# Fitting a minibinder to the helical face of big defensin

A tryptophan, the bulkiest of side chains, stands near one end of a largely hydrophobic, helical surface on big defensin from the horseshoe crab Tachypleus tridentatus. That surface is our target, and the binder is a three-helix miniprotein of 86 residues. All the structures and binding effects here are computed predictions rather than measurements.

Target sequence: NPLIPAIYIGATVGPSVWAYLVALVGAAAVTAANIRRASSDNHSCAGNRGWCRSKCFRHEYVDTYYSAVCGRYFCCRSR

Starting binder: SELEEFRSAMNFVLDTVRDVVAQPKLSPKVKKRFLKKFRKGLREIRAFLEKEGDPNDPDYRRMLSITNNAINLVNSSLAKVEAKLQ

Structure prediction before any mutation:
């Protein structure tokens, strides 16, 4: 979470703006985590040797074994 | 810089807004709830920017512009989601 550390007191805007922005970023981070869980999207698979995609690139093949960790996507690996 | 930190935080929020809109497993009703929450937060940020900021400061003007653009994106996203609720 890039904004956990502190209330930022800036020269341009006061602490109220930063407090609200930090709260909004926190809500966005929770939402992003929930989206990731719901989609079951894993950006890497097969020990970082593949990547979960809805459609593999032309030079990639679908690893059917590791696709199980990609939810609705496929584990795409280079040969 | 303060402006770059503001921009980075706002970009993260907007990326999340785009992700909410694009998520097929979220119902339009759930998407609407999230988008309204983000819009409320952005409007509060704008209100405090306008209360606290110096209109002659170019960084303030840029921060306000970023915030207004974010609100416009959320409004456009809500219109798309609400069309699916009819």
């Amino acid at each position: 979470n890039p904004l956990i550390p502190a209330i930022y007191i800036g020269a341009t805007v006061g602490p109220s703006v930063w407090a609200y922005l930090v709260a909004l970023v926190g809500a966005a981070a929770v939402t992003a985590a929930n989206i990731r869980r719901a989609s079951s999207d894993n950006h890497s698979c097969a020990g970082n040797r593949g990547w979960c995609r809805s459609k593999c690139f032309r030079h990639e093949y679908v690893d059917t074994y590791y696709s199980a960790v990609c939810g609705r996507y496929f584990c795409c690996r280079s040969r | 810089s303060e402006l770059e930190e503001f921009r980075s935080a706002m970009n993260f929020v907007l990326d999340t807004v785009r992700d909410v809109v694009a998520q097929p497993k979220l119902s339009p009703k759930v998407k609407k709830r999230f988008l309204k929450k983000f819009r409320k937060g952005l409007r509060e940020i704008r209100a405090f920017l306008e209360k606290e900021g110096d209109p002659n400061d170019p960084d303030y003007r840029r921060m306000l512009s970023i915030t207004n653009n974010a609100i416009n994106l959320v409004n456009s996203s809500l219109a798309k989601v609400e069309a699916k609720l009819q």

The binder's first helix runs from the target's Trp18 past its Leu21, Val25 and Ala28 to its Ile35. The second helix lies alongside, covering the target's Ser16, Tyr20 and Leu24. Each mutant is made from the best design so far, the parent, and compared with it. All changes are in the binder.

## The second helix and the loop before it

The binder's Phe48 rests against the target's Ser16 and Tyr20. Does the F48L mutant gain or lose affinity compared with the parent? It gains predicted affinity and becomes the new parent. Leu48 keeps both neighbours and also reaches the target's Val17, which suggests that a slimmer, more flexible side chain fits here better than a flat ring.

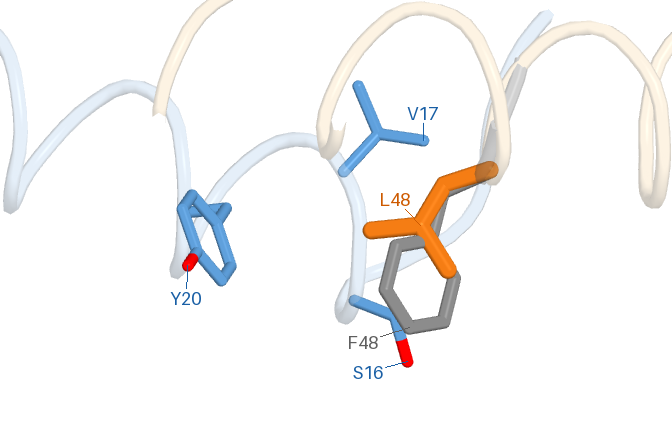
F48L beside the target's Ser16, Val17 and Tyr20, with the old binder laid onto the new pose, the old side chain gray, the new one orange and target residues blue. Only one of the repeated predictions is pictured each time, with dashes for its possible hydrogen bonds; a bond that most other predictions lack is treated as absent in the text.

In the binder's loop, Lys25 only grazes the target's Ala38. Is K25S predicted to improve on the parent? No, the two are roughly equal, and lysine stays. Serine grazes the same alanine, so the long, charged side chain probably contributes little at this edge.

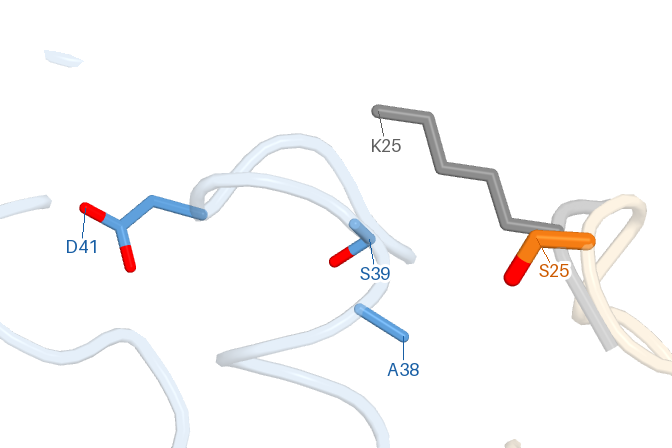
K25S with the target's Ala38, Ser39 and Asp41.

The binder's Phe34 makes only glancing contact with the target's Thr31. Which direction does binding move with F34I? Upward, in the prediction, and the change is kept. Isoleucine is just as marginal against Thr31, and although the binder's Lys25 settles closer to the target's Ala38, the contacts do not really explain the gain.

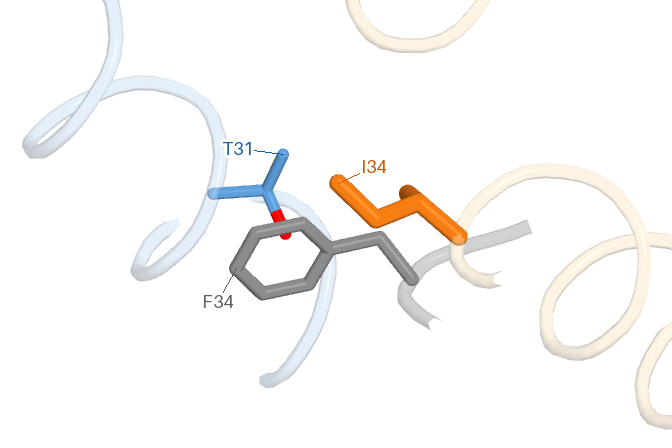
F34I near the target's Thr31.

With the binder's Lys25 now resting on the target's Ala38, is the K25T mutant worse at binding than the parent? No, it is computed to be equivalent, and the parent stands. Threonine draws back from that alanine while the first helix picks up contacts with the target's Tyr65, to no net effect.

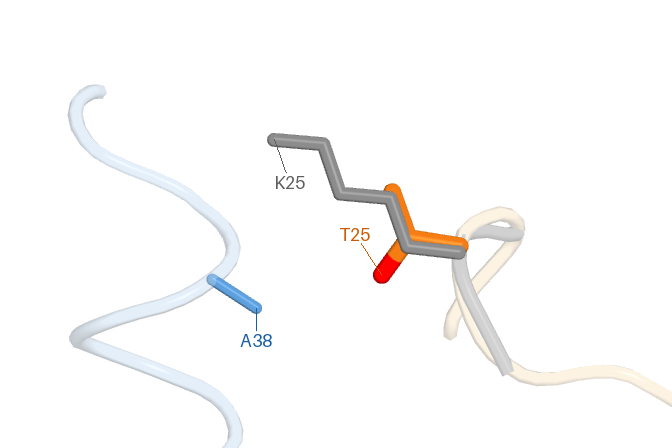
K25T near the target's Ala38, with the old binder laid onto the new pose.

The binder's Leu42 lies against the target's Leu24. Does L42F enhance binding? Yes, it slightly enhances predicted binding, and we carry it forward. The ring keeps the same partner, while the binder's Met10 now meets the target's Leu21 and its Val13 meets the target's Ala28. A larger hydrophobic group may help the two helices seat together on the target.

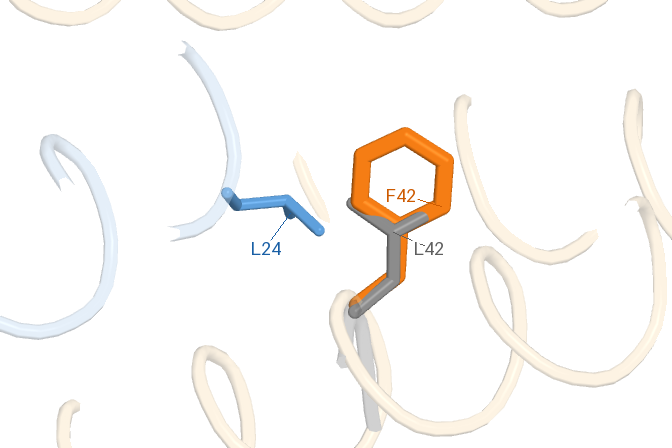
L42F against the target's Leu24, with the old binder laid onto the new pose.

## Around the target's Trp18 and Leu24

The binder's Glu5 just brushes the target's Trp18. Does the E5F mutant gain or lose affinity? It loses predicted affinity and is set aside. Phenylalanine does lean on the tryptophan, but the binder's Glu2 shifts toward the target's Ile9 and gives up hydrogen bonds to the backbone of its Ala11 and Thr12. The rigid ring may unsettle this end of the helix.

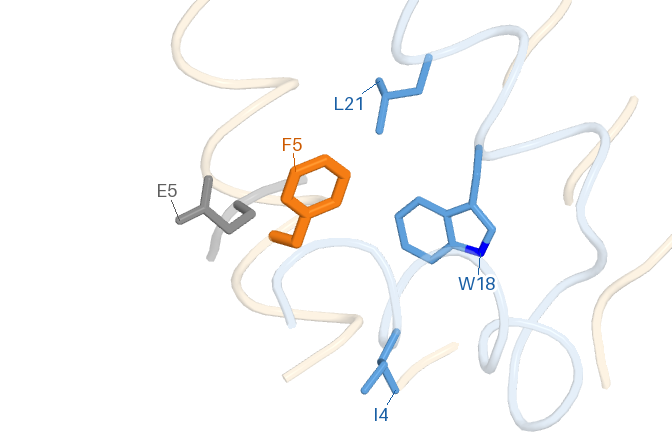
E5F among the target's Ile4, Trp18 and Leu21.

Now pair E5F, beside the target's Trp18, with I45L, where the binder's isoleucine touches the target's Tyr20 and Leu21. Is this mutant predicted to be an improvement? No, it is roughly equal, and neither change is kept. Phe5 meets the target's Pro5 and Trp18, and Leu45 its Tyr20 and Leu24. Since E5F alone loses ground on the same parent, the leucine appears to compensate.

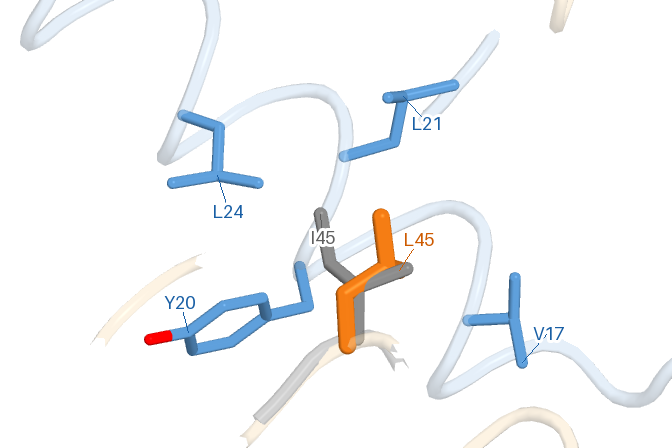
I45L with the target's Val17, Tyr20, Leu21 and Leu24, the old binder laid onto the new pose.

The binder's Phe12 covers the target's Val25, Ala28 and Ala29, and its Phe42 sits on the target's Leu24. Which way does binding move with F12Y and F42A together? Downward, by prediction, so both phenylalanines stay. Tyr12 retains the old partners and adds the target's Pro2, whereas Ala42 hardly reaches Leu24. Lost hydrophobic bulk is a plausible cause, though this mutant alone cannot separate the changes.

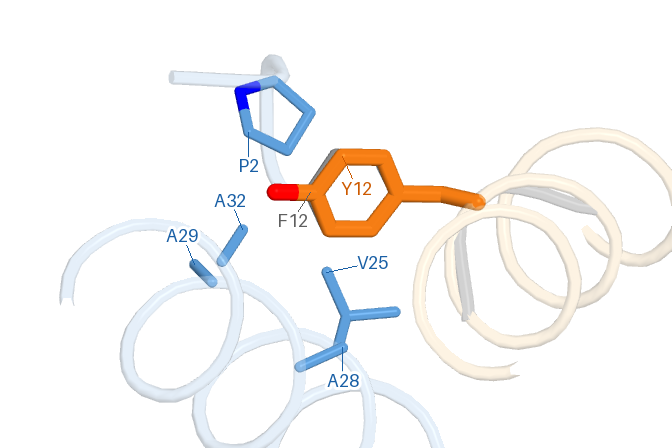
F12Y with the target's Pro2, Val25, Ala28 and Ala29, the old binder laid onto the new pose.

F42Y adds a hydroxyl to the ring that rests on the target's Leu24. Is this mutant worse at binding than the parent? No, it is modelled as equivalent, and Phe42 remains. Tyrosine holds the same contact, consistent with a position that responds to ring bulk and is indifferent to the hydroxyl.

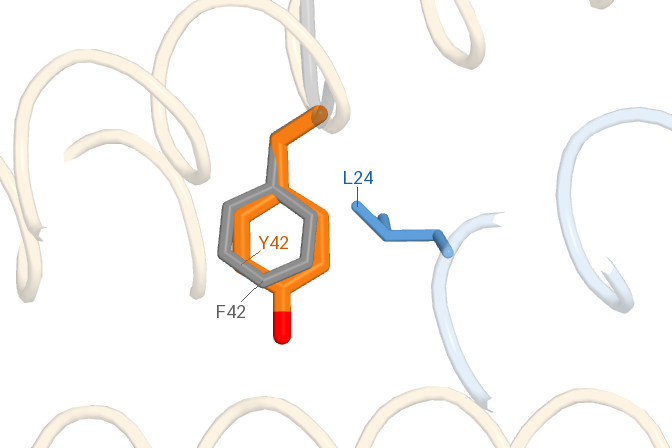
F42Y against the target's Leu24, with the old binder laid onto the new pose.

The binder's Ile45 touches the target's Tyr20 and Leu21, and its Leu48 touches the target's Val17 and Tyr20. Do I45L and L48E together enhance binding? Yes, predicted binding improves slightly, and both enter the parent. Leu45 spans the target's Val17, Tyr20, Leu21 and Leu24. Glu48 keeps the old neighbours and adds a hydrogen bond to the target's Ser16, as a side chain with a nonpolar stem and a polar tip can. Either change, or both, could supply the gain.

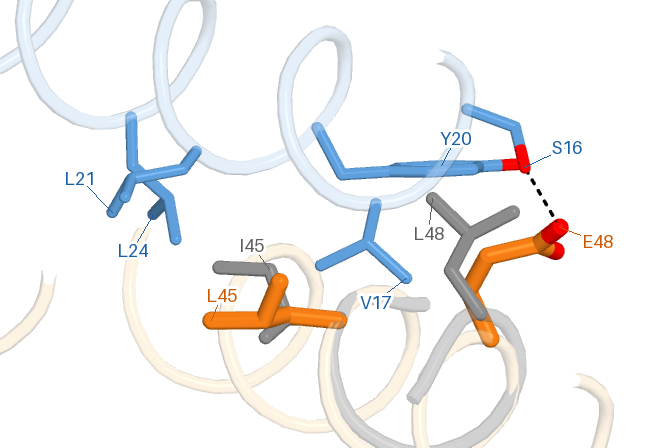
I45L and L48E with the target's Ser16, Val17, Tyr20, Leu21 and Leu24.

## The first helix and the loop after it

The binder's Asp15 forms a salt bridge with the target's Arg49 and a hydrogen bond with its Tyr66. Is D15I predicted to improve on the parent? No, it is about level, and aspartate stays. Isoleucine finds no lasting partner, so those polar links outside the main helical face are probably worth little.

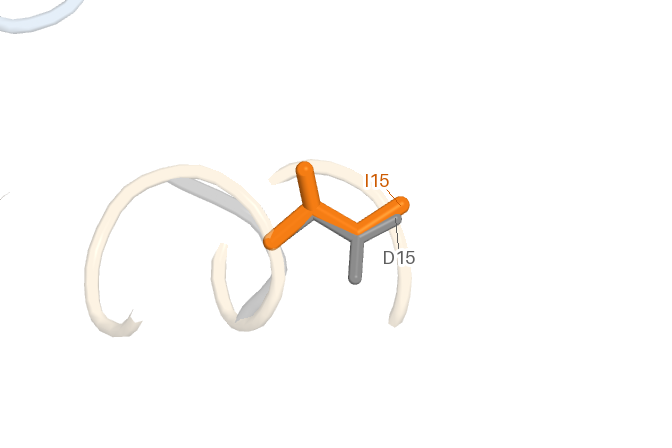
D15I, with the old binder laid onto the new pose and no target residue close enough to draw.

The binder's Phe12 now touches the target's Leu3, Val25, Ala28 and Ala29. Which direction does binding move with F12Y alone? Nowhere; the prediction stays flat, and the parent is unchanged. Tyrosine trades Leu3 for the target's Pro2 and keeps the rest. Although the parent differs, this points to F42A as the likely source of the earlier double mutant's loss.

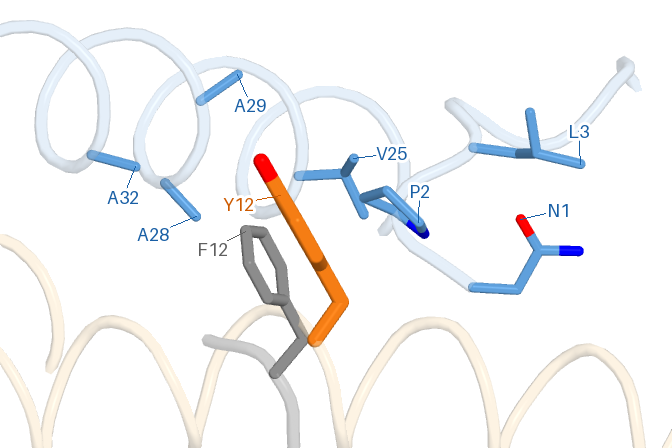
F12Y with the target's Pro2, Leu3, Val25, Ala28 and Ala29.

In this parent, the binder's Lys25 makes a salt bridge with the target's Asp41. Is the K25L mutant worse at binding? No, it is predicted to be equivalent, and lysine is retained. Leucine lies against the target's Ser39, and its backbone bonds to that of the target's Arg72. With serine, threonine and leucine all tolerated, this position seems to have little preference.

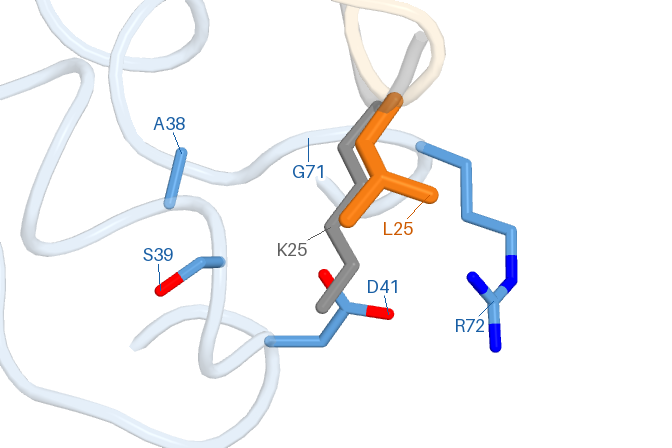
K25L near the target's Ala38, Ser39, Asp41 and Arg72, with the old binder laid onto the new pose.

The binder's Glu2 nestles against the target's Trp18 and hydrogen-bonds to the backbone of its Ala11, Thr12 and Val13, while the binder's Arg18 touches the target's Gly47. Is a mutant with E2Y and R18Y worse at binding? Yes, it is predicted to be worse, and we leave it behind. Tyr18 still touches Gly47. Tyr2 stays by the tryptophan but exchanges the glutamate's network for a bond to the backbone of the target's Ile9. A carboxylate can accept hydrogen bonds from several backbone amides, which a phenol cannot match, so E2Y is the likelier cause, though neither change is tested alone.

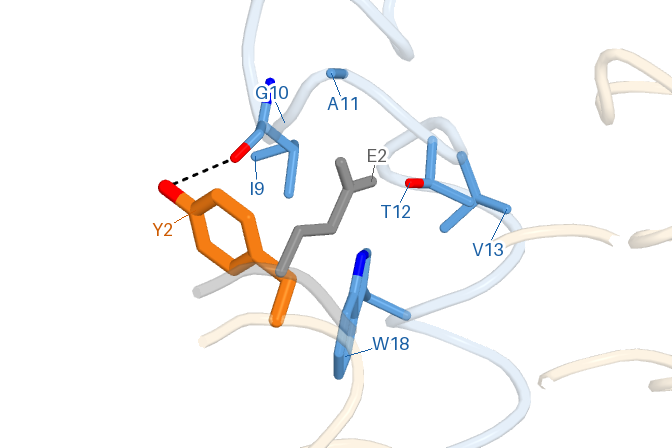
E2Y with the target's Ile9, Gly10, Ala11, Thr12, Val13 and Trp18.

## The patch around the target's Tyr20 and the rim of the site

The binder's Leu45 spreads across the target's Val17, Tyr20, Leu21 and Leu24. Does L45V enhance binding? No, computed binding is unaltered, and leucine stays. The shorter valine holds on to Tyr20 alone, while the binder's Phe6 regains the target's Trp18. The contacts do not clearly explain the tie, which cautions us against crediting leucine's reach too heavily.

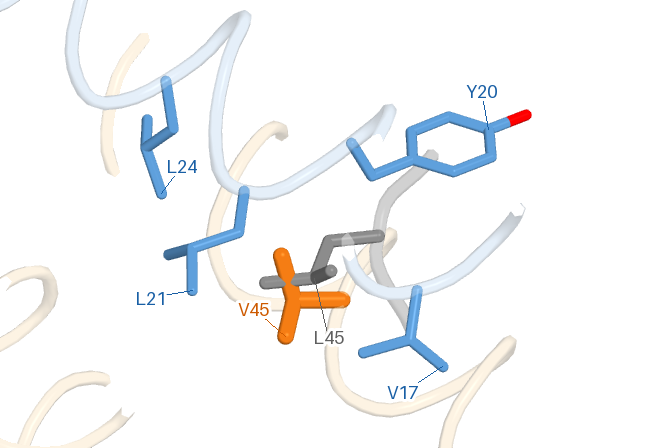
L45V with the target's Val17, Tyr20, Leu21 and Leu24.

Return to the binder's Glu5, at the fringe of the target's Trp18. Does the E5M mutant gain or lose affinity? Neither; predicted affinity is conserved, and glutamate stays. Methionine settles on the tryptophan without stripping contacts from the binder's Glu2. Its flexibility may spare it the cost of phenylalanine, but covering Trp18 from here brings no evident reward.

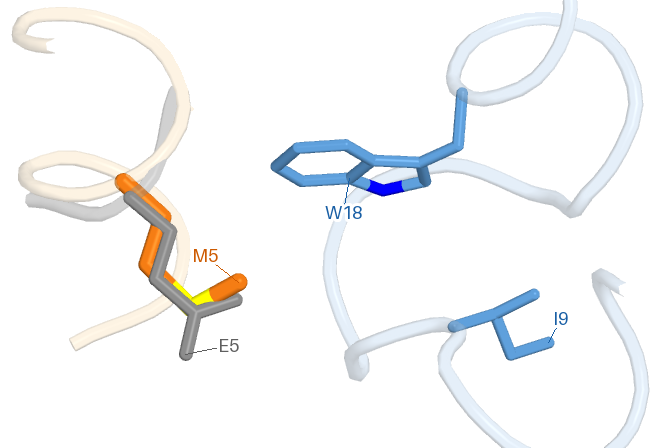
E5M beside the target's Ile9 and Trp18.

The binder's Glu48 hydrogen-bonds to the target's Ser16 and lies along its Val17 and Tyr20. Is E48Q predicted to be an improvement? No, it is roughly equal, so the parent holds. Glutamine touches the same residues without that bond, suggesting that the fit of the side chain matters more than its charge or the link to serine.

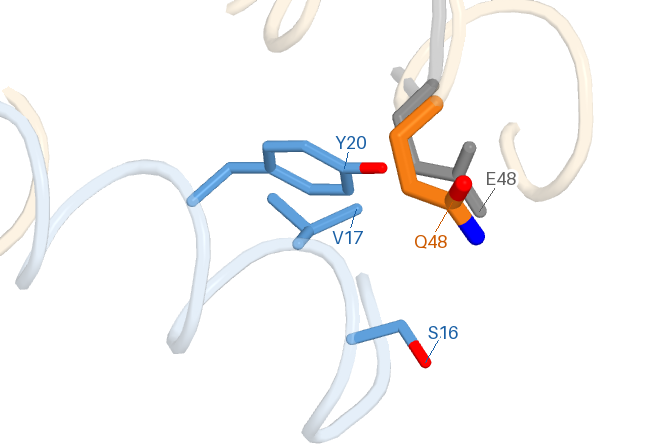
E48Q with the target's Ser16, Val17 and Tyr20.

The binder's Glu44 also leans on the target's Tyr20. Which way does binding move with E44W? It stays flat in the prediction, and the change is not kept. Tryptophan meets the same tyrosine while the binder's Leu45 loses touch with it, so the large ring may merely substitute one contact for another.

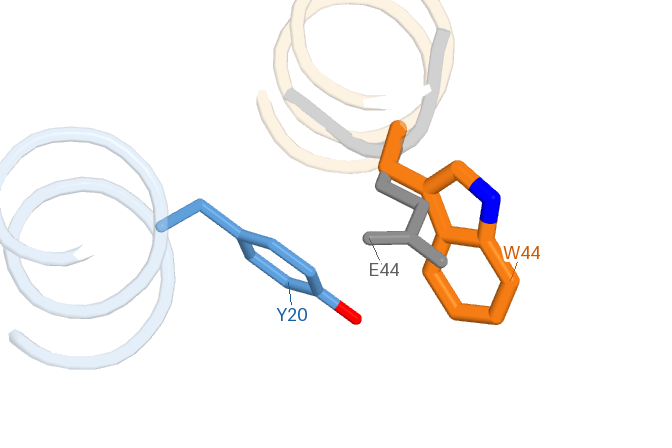
E44W against the target's Tyr20.

The binder's Asp19 skims the target's Cys45, Ala46, Gly47 and Asn48. Is the D19E mutant worse at binding than the parent? No, it is predicted to be slightly better, and the change is kept. Glutamate carries the same charge on a longer arm and now lies near the target's Ala32 and Ile35, but too loosely for contacts to explain the gain. Its greater preference for helices may help.

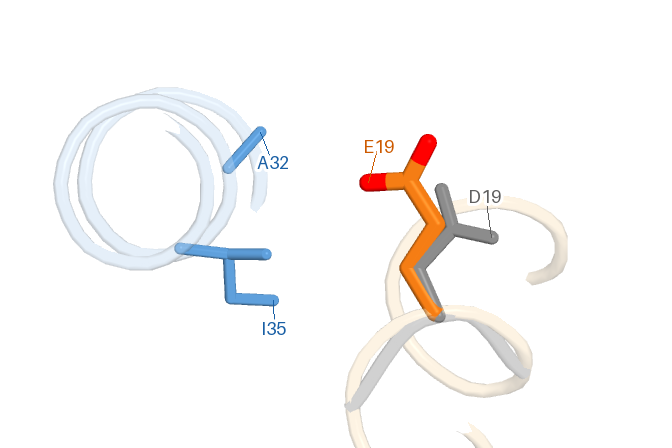
D19E near the target's Ala32 and Ile35, with the old binder laid onto the new pose.

## The whole interface

The best design overall is this D19E mutant, which also carries F34I, L42F, I45L and F48E, the last reached by way of leucine. It is predicted to bind far better than the start, with moderate confidence in the modelled interface.

Final binder: SELEEFRSAMNFVLDTVREVVAQPKLSPKVKKRILKKFRKGFRELRAELEKEGDPNDPDYRRMLSITNNAINLVNSSLAKVEAKLQ

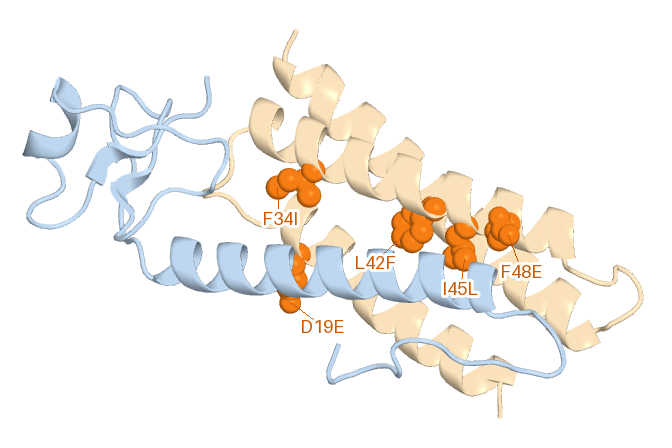
The whole final complex, with the target pale blue, the binder pale orange and the side chains that differ from the start as orange spheres.

What, then, does this target want? The predictions favor a hydrophobic centre over its Leu21, Leu24, Val25 and Ala28. The binder's Phe6, Ala9, Met10, Val13 and Phe38 supply much of it, though they are never varied. They also favor an aromatic ring at binder position 42, accept phenylalanine or tyrosine at 12, and accept leucine or valine at 45. At 48, a flexible side chain that reaches the target's Val17 is preferred to phenylalanine, and charge seems optional.

At the edges, the predictions support keeping the binder's Glu2 against the target backbone around Thr12 and Val13. They prefer isoleucine at binder position 34 and, slightly, glutamate at 19, for reasons the contacts leave open. The changes tried at binder positions 15, 25 and 44 make little difference. What the predictions discourage is phenylalanine at 5 on its own and, on the less direct evidence of double mutants, shrinking 42 to alanine or replacing Glu2 with tyrosine.